The binder in these designs covers a helical patch on the HI0074 family nucleotidyltransferase substrate-binding subunit, a bacterial protein. Every structure and every outcome described here was computed; nothing was measured, and whether any of these designs really binds is unknown.

The target's sequence: MDKIEVRWVQRFSNFEKAYLRFKESLDHPHPNELERNGIVQRFEFTLETGWKTLKDYLQAEGFEFPLTPKGTLRQAQQAGLITSAQQLIDALEVRNELAHDYDGEKFEKDEVIIRNEIYPALTDLYNFFVNRLLKRTTQIS

The starting binder, a 72-residue miniprotein: MEPLTPEEFAAAKRLAPEYMGRKYSLTPADLATVRIKQDALGFVYFSANGIWIEADDEEIRQIRALIREELQ

The predicted pose of the binder on its target:
């Protein structure tokens, strides 16, 4: 290959795998405890791989920004690349609550947020990367 | 970022299940799937259930601190 594969493209495969598993885990409208634990884990993995992929993307595009989860999300929205930075920042808070003090009753409230706010925001991020990869593929041909 | 030495990597491999279990919601069965790798550019990744996640610079510093304590 004559074109150097950029780092975010390599990392996107990890985010894609996590995202698709997360999407699948939400096929349980009334999850039992084991299914809820699976949703939480896949949410955590998708969020972590997603913001790290976005960080690599922004660095490859030449942006300078705080290399934190929130700094990455804010920069991407300021640059017009995503519109859901606040929902993804909210997701960071939900992740911290779940990891620190997981509780089945608290999960029911967070599940609503995960399904109705966070999952659509992660889907938008996923679609953003897919569109960028498609542009790269059609340009290489 | 500087690559882990072979000694550091061996120590990180021993610490990986505990490190991942503190960061993510992992069952005992998930912990058995934990792996670590370092690529040719020196980036370190941890995985559970086949999902690879890069350790960022702060995480590498934390890992190195733990590794140094264990090796001493």

The patch mixed characters. The target's Phe45 offered an aromatic surface near its centre, with Ala18 close by. Around them stood positive residues (Arg7, Arg11, Lys17, Arg21, Arg42, Lys52), the acids Glu44 and Glu48, and polar Asn14, Asn37, Gln41 and Thr49. The starting binder met this surface with the loop around Tyr24 to Leu26, Asp30 in helix 2, and strands 2 and 3. Its Ile51 and Ile53 lay against Phe45, while its Glu54 formed salt bridges with Arg7 and Arg11. This was the first baseline.

## Isoleucine 53 to arginine

The substitution fell in strand 3 of the binder. It was predicted to be very harmful, and the baseline stayed as it was. Isoleucine 53 had rested on the target's Phe45 and Thr49; with arginine, the model gave no placement that could be trusted. A likely reason is that a charged side chain suited this partly aromatic spot less well than a greasy one.

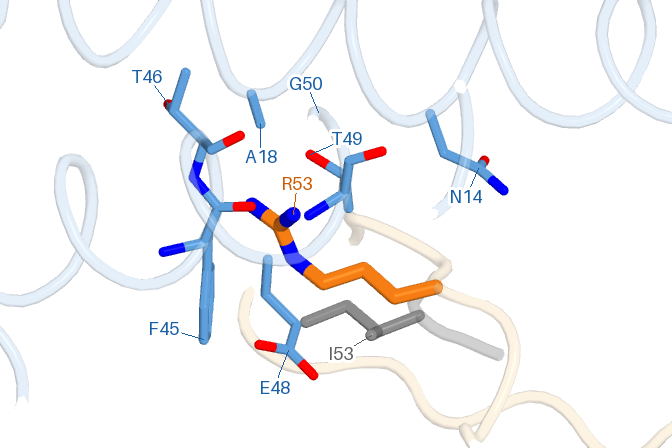
Close-up of the binder's isoleucine 53 (gray) to arginine (orange), laid onto the earlier design's pose, with the target's Phe45, Glu48 and Thr49 among the residues in blue. Only one of the repeated predictions is pictured each time, with dashes for its possible hydrogen bonds; the text goes by what most predictions agree on, which may be fewer bonds.

## Glutamate 54 to leucine

One position along strand 3, glutamate 54 became leucine. The design ranked far lower than the baseline and was set aside. The glutamate had paired with the target's Arg7 and Arg11, and its backbone had hydrogen-bonded to Lys52. Leucine carries no charge and could not replace those salt bridges, which may have contributed, but the variant's interface was too uncertain to read.

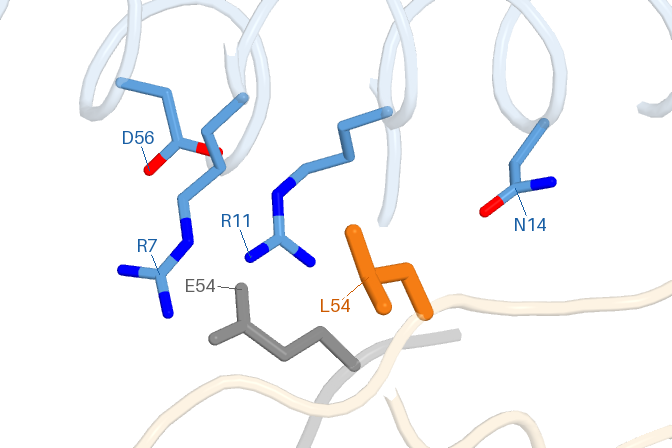
Close-up of the binder's glutamate 54 to leucine, with the target's Arg7, Arg11, Asn14 and Asp56.

## Isoleucine 51 to methionine

This substitution, also in strand 3, was predicted to be helpful, and it became the new baseline. Isoleucine 51 had touched the target's Lys17, Ala18, Arg21 and Phe45. Methionine kept all but Lys17 and added Gln41 and Arg42. The binder's Met20 now reached Phe45 and its Ile53 reached Glu48, although Trp52 lost its backbone hydrogen bond to Asn14. Methionine's longer, flexible, nonpolar side chain probably covered this surface more fully.

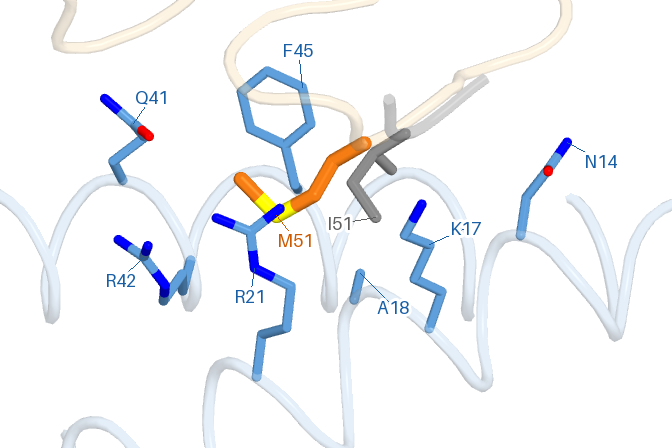
Close-up of the binder's isoleucine 51 to methionine, with the target's Lys17, Ala18, Arg21, Gln41, Arg42 and Phe45 among the residues drawn.

## Tyrosine 24 to arginine, with serine 25 to tyrosine

Two neighbours in the binder's loop changed together, and the pair was predicted to be very harmful; the baseline held. Arginine 24 gained salt bridges with the target's Glu44 and Glu48 but sat near the like charges of Lys52 and Arg95. Tyrosine 25 gained contacts with Asn37, Val40 and Tyr102, while the backbone there lost its hydrogen bond to Gln41. On balance, the contacts do not explain so large a drop.

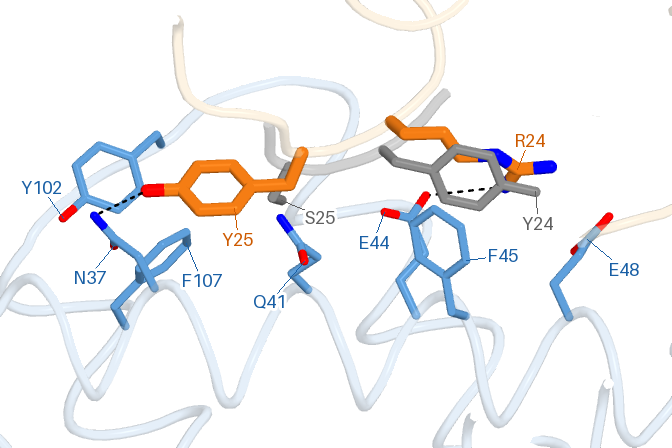
Close-up of the binder's serine 25 to tyrosine and tyrosine 24 to arginine, with the target's Asn37, Gln41, Glu44, Glu48 and Tyr102 among the residues drawn.

## Aspartate 30 to alanine, with glutamate 59 to isoleucine

These substitutions sat in helices 2 and 3 of the binder. Together they ranked far lower, and neither was kept. Aspartate 30 had hydrogen-bonded to the target's Gln41, and glutamate 59 had formed a salt bridge with Lys52 despite lying near Glu48. Neither replacement held a steady contact. Both new side chains are nonpolar, so losing two polar links is a plausible cause, though the shares cannot be separated.

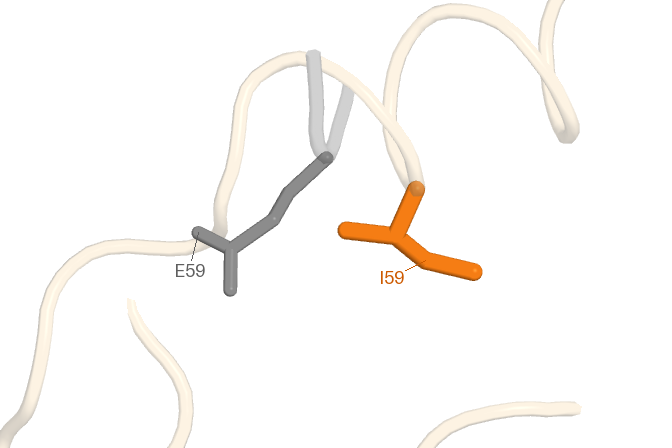
Close-up of the binder's glutamate 59 to isoleucine, the old binder laid onto the new pose, with no target residue near enough to be drawn.

## Tyrosine 45 to arginine

Tyrosine 45, in strand 2 of the binder, lay at the edge of the interface, just within reach of the target's Asn14. Arginine here was predicted to be very harmful, and the design was dropped. It made no steady contact itself. Elsewhere, the binder's Gly50 lost its backbone hydrogen bond to Lys17, and Glu54 lost its salt bridge with Arg7. These losses may have mattered, but they do not show why one edge residue had such an effect.

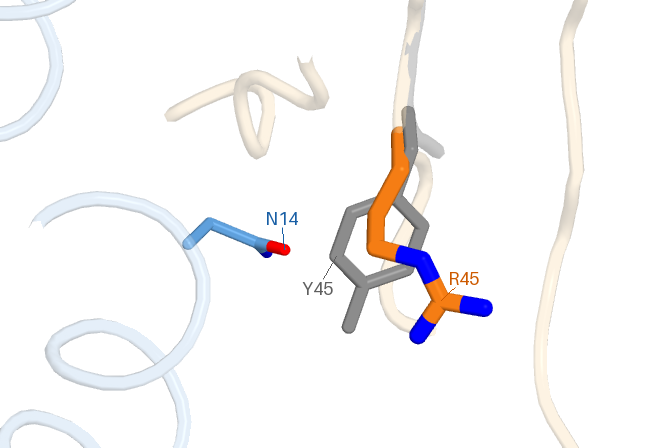
Close-up of the binder's tyrosine 45 to arginine, with the target's Asn14.

## Methionine 20 to glutamine, with aspartate 56 to glycine

The first substitution lay in helix 1, the second in a loop. The pair ranked far below the baseline, which was retained. Methionine 20 had leaned on the target's Phe45, and aspartate 56 had lain against Lys52; the variant had no dependable pose to compare. Polar glutamine may have been a poorer partner for the aromatic ring, but the glycine could equally be to blame.

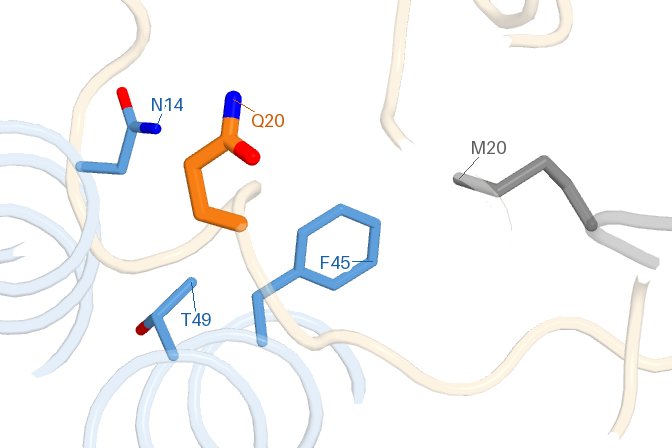
Close-up of the binder's methionine 20 to glutamine, laid onto the earlier design's pose, with the target's Asn14, Phe45 and Thr49.

## Glycine 50 to glutamine, with methionine 51 to glutamate

Here the binder's loop and the start of strand 3 changed side by side. The design was predicted to be very harmful and went no further. Glycine 50 had offered a backbone hydrogen bond to the target's Lys17, while methionine 51 had covered Ala18 and Phe45. The prediction for the variant was too unsure to show what replaced them. Putting a charge where a nonpolar side chain had met Phe45 may have been costly.

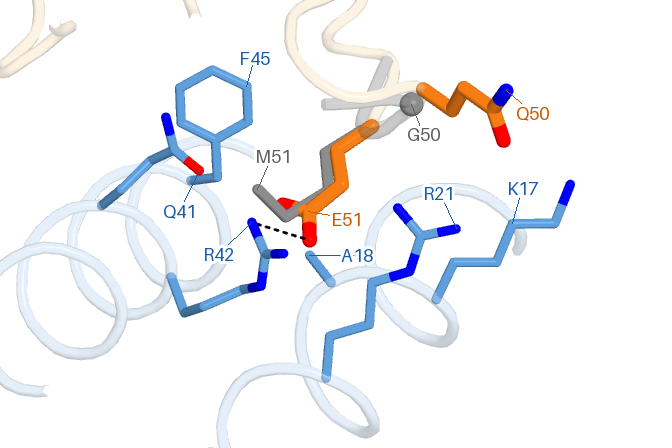
Close-up of the binder's methionine 51 to glutamate and glycine 50 to glutamine, with the target's Lys17, Ala18, Arg21, Gln41, Arg42 and Phe45.

## Methionine 51 to arginine, with glutamate 59 to isoleucine

This pair joined strand 3 and helix 3, and it ranked far lower; the baseline was unchanged. Arginine at 51 would have faced a surface containing the target's Arg21 and Arg42, so like-charge repulsion is a reasonable suspicion. Isoleucine at 59 also gave up the charge that had paired with Lys52. No reliable interface emerged to weigh one against the other.

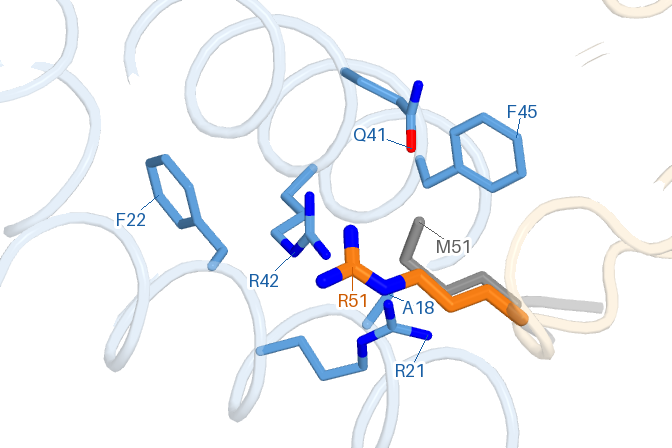
Close-up of the binder's methionine 51 to arginine, laid onto the earlier design's pose, with the target's Arg21, Gln41, Arg42 and Phe45 among the residues drawn.

## Phenylalanine 43 to arginine, with methionine 51 to valine

These substitutions, in strands 2 and 3, were predicted to be harmful together, though less drastically than many others, and were not adopted. Arginine 43 still touched the target's Arg7 but now shared its charge. Valine 51 reached only Lys17 and Phe45, perhaps because it is smaller than methionine. The binder's Met20 also lost Phe45, and two hydrogen bonds to Gln41 disappeared, one from the backbone of Ser25 and one from Asp30.

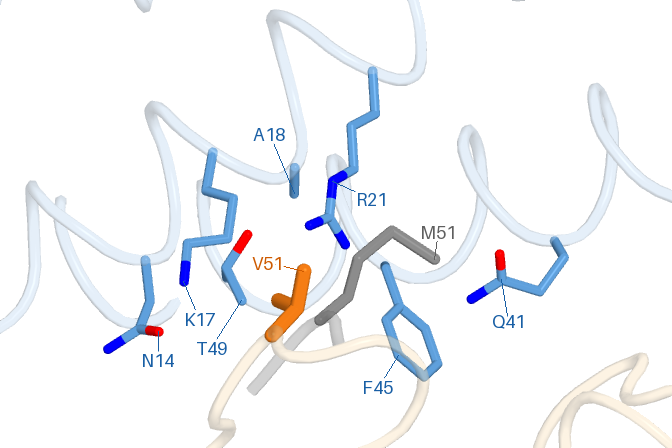
Close-up of the binder's methionine 51 to valine, with the target's Lys17, Ala18, Arg21, Gln41 and Phe45 among the residues drawn.

## Arginine 22 to histidine, with aspartate 56 to glutamate

Helix 1 and a loop of the binder changed here, and the pair was predicted to be harmless, ranking level with the baseline. It was not carried forward. Arginine 22 had only grazed the target's Ala99, so little was at stake there. Glutamate 56 kept its contact with Lys52 and added salt bridges with Arg11 and Lys55, yet these brought no predicted gain.

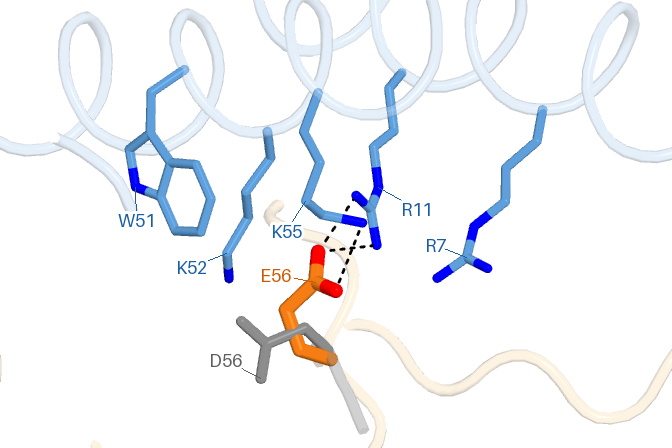
Close-up of the binder's aspartate 56 to glutamate, with the target's Arg7, Arg11, Trp51, Lys52 and Lys55.

## Tyrosine 45 to glutamine, with isoleucine 53 to phenylalanine

With one substitution in strand 2 and one in strand 3, this design ranked far lower, leaving the baseline in place. Glutamine 45 gained a hydrogen bond to the target's Asn14. Phenylalanine 53 kept Phe45 but lost Glu48 and Thr49, possibly because the bulkier ring fitted less well. The binder's Ala48 also lost Phe45, and Gly50 lost its backbone bond to Lys17.

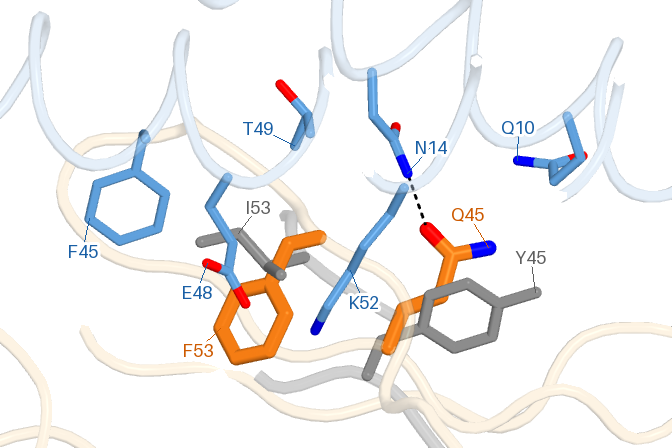
Close-up of the binder's isoleucine 53 to phenylalanine and tyrosine 45 to glutamine, with the target's Asn14, Phe45, Glu48 and Thr49 among the residues drawn.

## Serine 25 to tryptophan, with methionine 51 to asparagine

The loop and strand 3 were altered together, and the outcome was predicted to be very harmful; neither change was kept. Serine 25 had hydrogen-bonded to the target's Glu44, with further backbone bonds to Gln41 and Glu44. Tryptophan is far larger, and asparagine is polar where methionine had met Phe45. Either could have hurt, and the unsettled model does not say which.

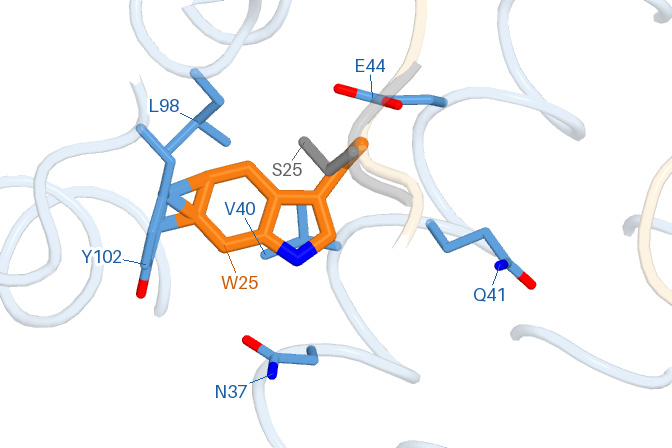
Close-up of the binder's serine 25 to tryptophan, with the target's Asn37, Gln41, Glu44 and Tyr102 among the residues drawn.

## Phenylalanine 43 to tryptophan

This single substitution in strand 2 was predicted to be harmless, with no real change in rank, so the baseline kept its phenylalanine. Both side chains rested against the target's Arg7. One large aromatic group seems to have stood in for another.

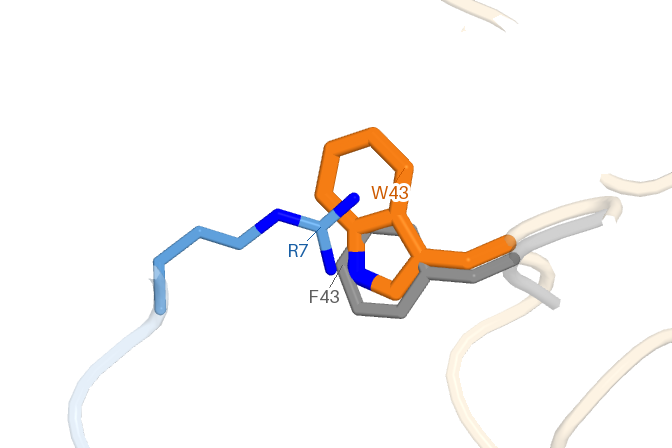
Close-up of the binder's phenylalanine 43 to tryptophan, with the target's Arg7.

## Glutamate 54 to leucine, now beside methionine 51

The earlier strand 3 substitution was made again, this time on the baseline with methionine 51. It was again predicted to be very harmful and was rejected. Leucine still touched the target's Arg11, and its backbone bonded to Arg11 and Asn14, but the salt bridges with Arg7 and Arg11 were gone. The whole binder shifted: Ala48 lost Phe45, Gly50 lost Lys17 and Met51 lost Ala18. That wider disturbance may account for the drop.

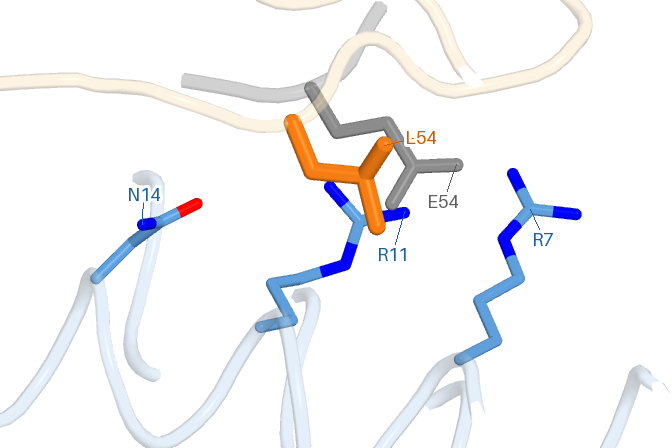
Close-up of the binder's glutamate 54 to leucine on the later baseline, with the target's Arg7, Arg11 and Asn14.

## Glutamate 54 to tryptophan

Tryptophan at the same strand 3 position ranked far lower too, and glutamate stayed in the baseline. The salt bridges to the target's Arg7 and Arg11 were not replaced by anything the model could place with assurance. Tryptophan's bulk may have been hard to accommodate, but the contacts cannot confirm it.

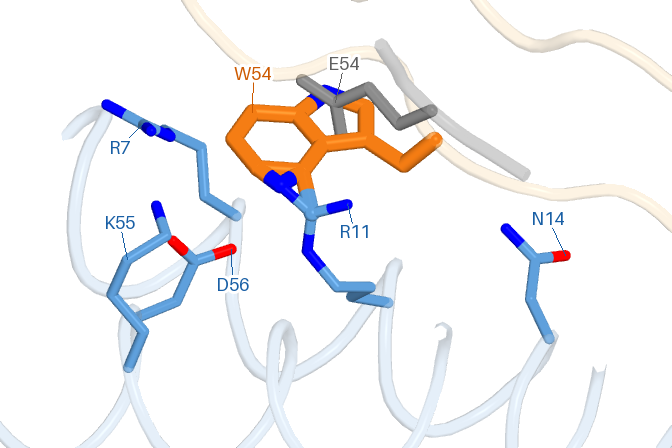
Close-up of the binder's glutamate 54 to tryptophan, with the target's Arg7, Arg11, Asn14, Lys55 and Asp56.

## Aspartate 30 to glutamate

In helix 2, aspartate 30 gave way to glutamate, which has the same charge on a slightly longer side chain. The design was predicted to be very harmful and was discarded. Aspartate's hydrogen bond to the target's Gln41 had no dependable counterpart in the variant. Since charge was conserved, the extra length is the likelier problem.

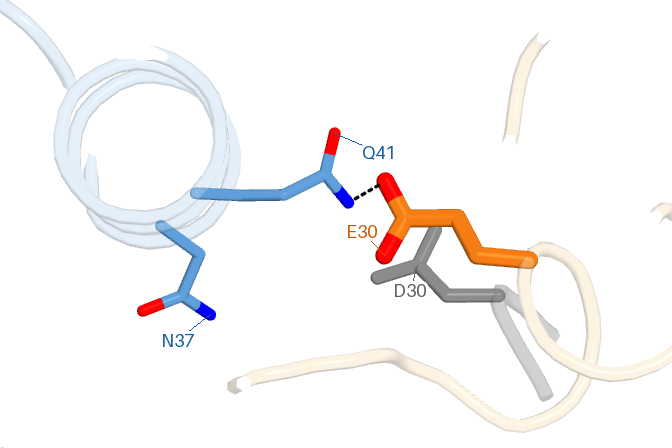
Close-up of the binder's aspartate 30 to glutamate, with the target's Asn37 and Gln41.

## Threonine 27 to leucine, with glutamate 54 to tyrosine

One substitution lay in the loop before helix 2, the other in strand 3. Together they were predicted to be helpful, and both entered the new baseline. Leucine 27 rested on the target's Asn37, which threonine had scarcely reached. Tyrosine 54 gave up the salt bridges but kept its contact with Arg11 and its backbone bond to Lys52. Lost charge alone therefore cannot explain the failures of leucine and tryptophan at 54. The gain belongs to the pair, since neither was tested alone.

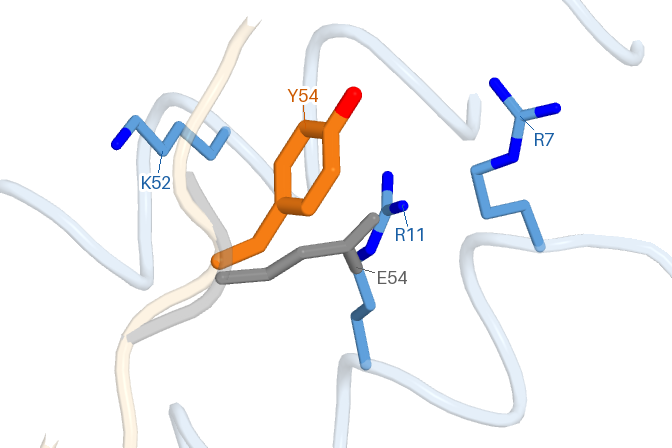
Close-up of the binder's glutamate 54 to tyrosine, with the target's Arg7, Arg11 and Lys52.

## Serine 25 to threonine, with methionine 51 to leucine

Both substitutions, in the loop and strand 3, looked conservative, yet the pair ranked far lower and the baseline stood. Serine 25 had bonded to the target's Gln41 and Glu44, and methionine 51 had covered Ala18, Arg21, Arg42 and Phe45. No trustworthy interface replaced them. Small differences in side-chain shape may matter here, but the contacts leave the cause open.

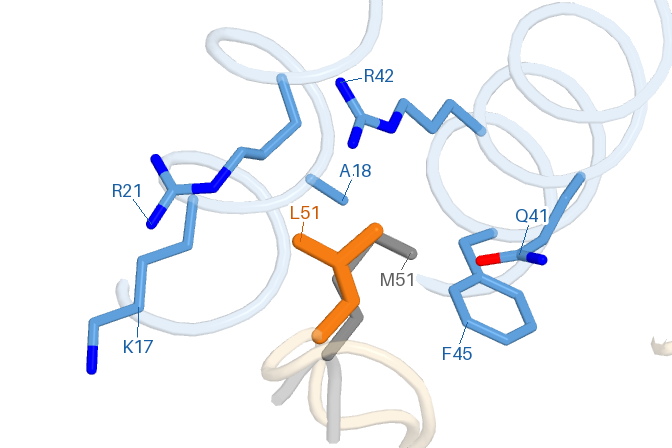
Close-up of the binder's methionine 51 to leucine, with the target's Lys17, Ala18, Arg21, Gln41, Arg42 and Phe45.

## The best design and what the target wants

The best design overall was the last baseline, with leucine 27, methionine 51 and tyrosine 54. It ranked higher than the starting binder, and its interface was modelled with confidence.

The final binder: MEPLTPEEFAAAKRLAPEYMGRKYSLLPADLATVRIKQDALGFVYFSANGMWIYADDEEIRQIRALIREELQ

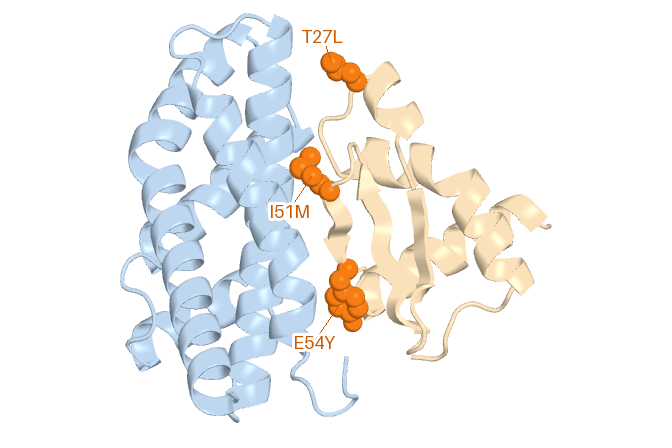
The whole final complex, with the target in pale blue, the binder in pale orange and the side chains that differ from the start as orange spheres.

The predictions favor a nonpolar centre built around the target's Phe45. At binder position 51, methionine ranked above isoleucine in a direct comparison. Valine, leucine, asparagine, glutamate and arginine all ranked lower there, but each came with a second substitution. Position 53 favored isoleucine: arginine alone was very harmful, while phenylalanine was tested only in a pair. Methionine 20 also supports Phe45, though its one replacement was paired as well.

Around that centre, the predictions favor exact polar contacts. Aspartate 30 suits the target's Gln41, and even glutamate failed in its place. Serine 25 is best left alone, with the caution that all its replacements came in pairs. Glycine 50 and asparagine 49 contribute backbone hydrogen bonds to Lys17 and Arg21, so that turn deserves care.

Near Arg7 and Arg11, position 54 accepted glutamate, and tyrosine when paired with leucine 27; leucine or tryptophan there was very harmful. An aromatic residue suits position 43, where phenylalanine and tryptophan ranked alike. Tyrosine 45 should not become arginine, despite its slight contact. Above all, the predictions advise against placing charge in the nonpolar centre, and against assuming that an added salt bridge, or a similar-looking side chain, will improve the design.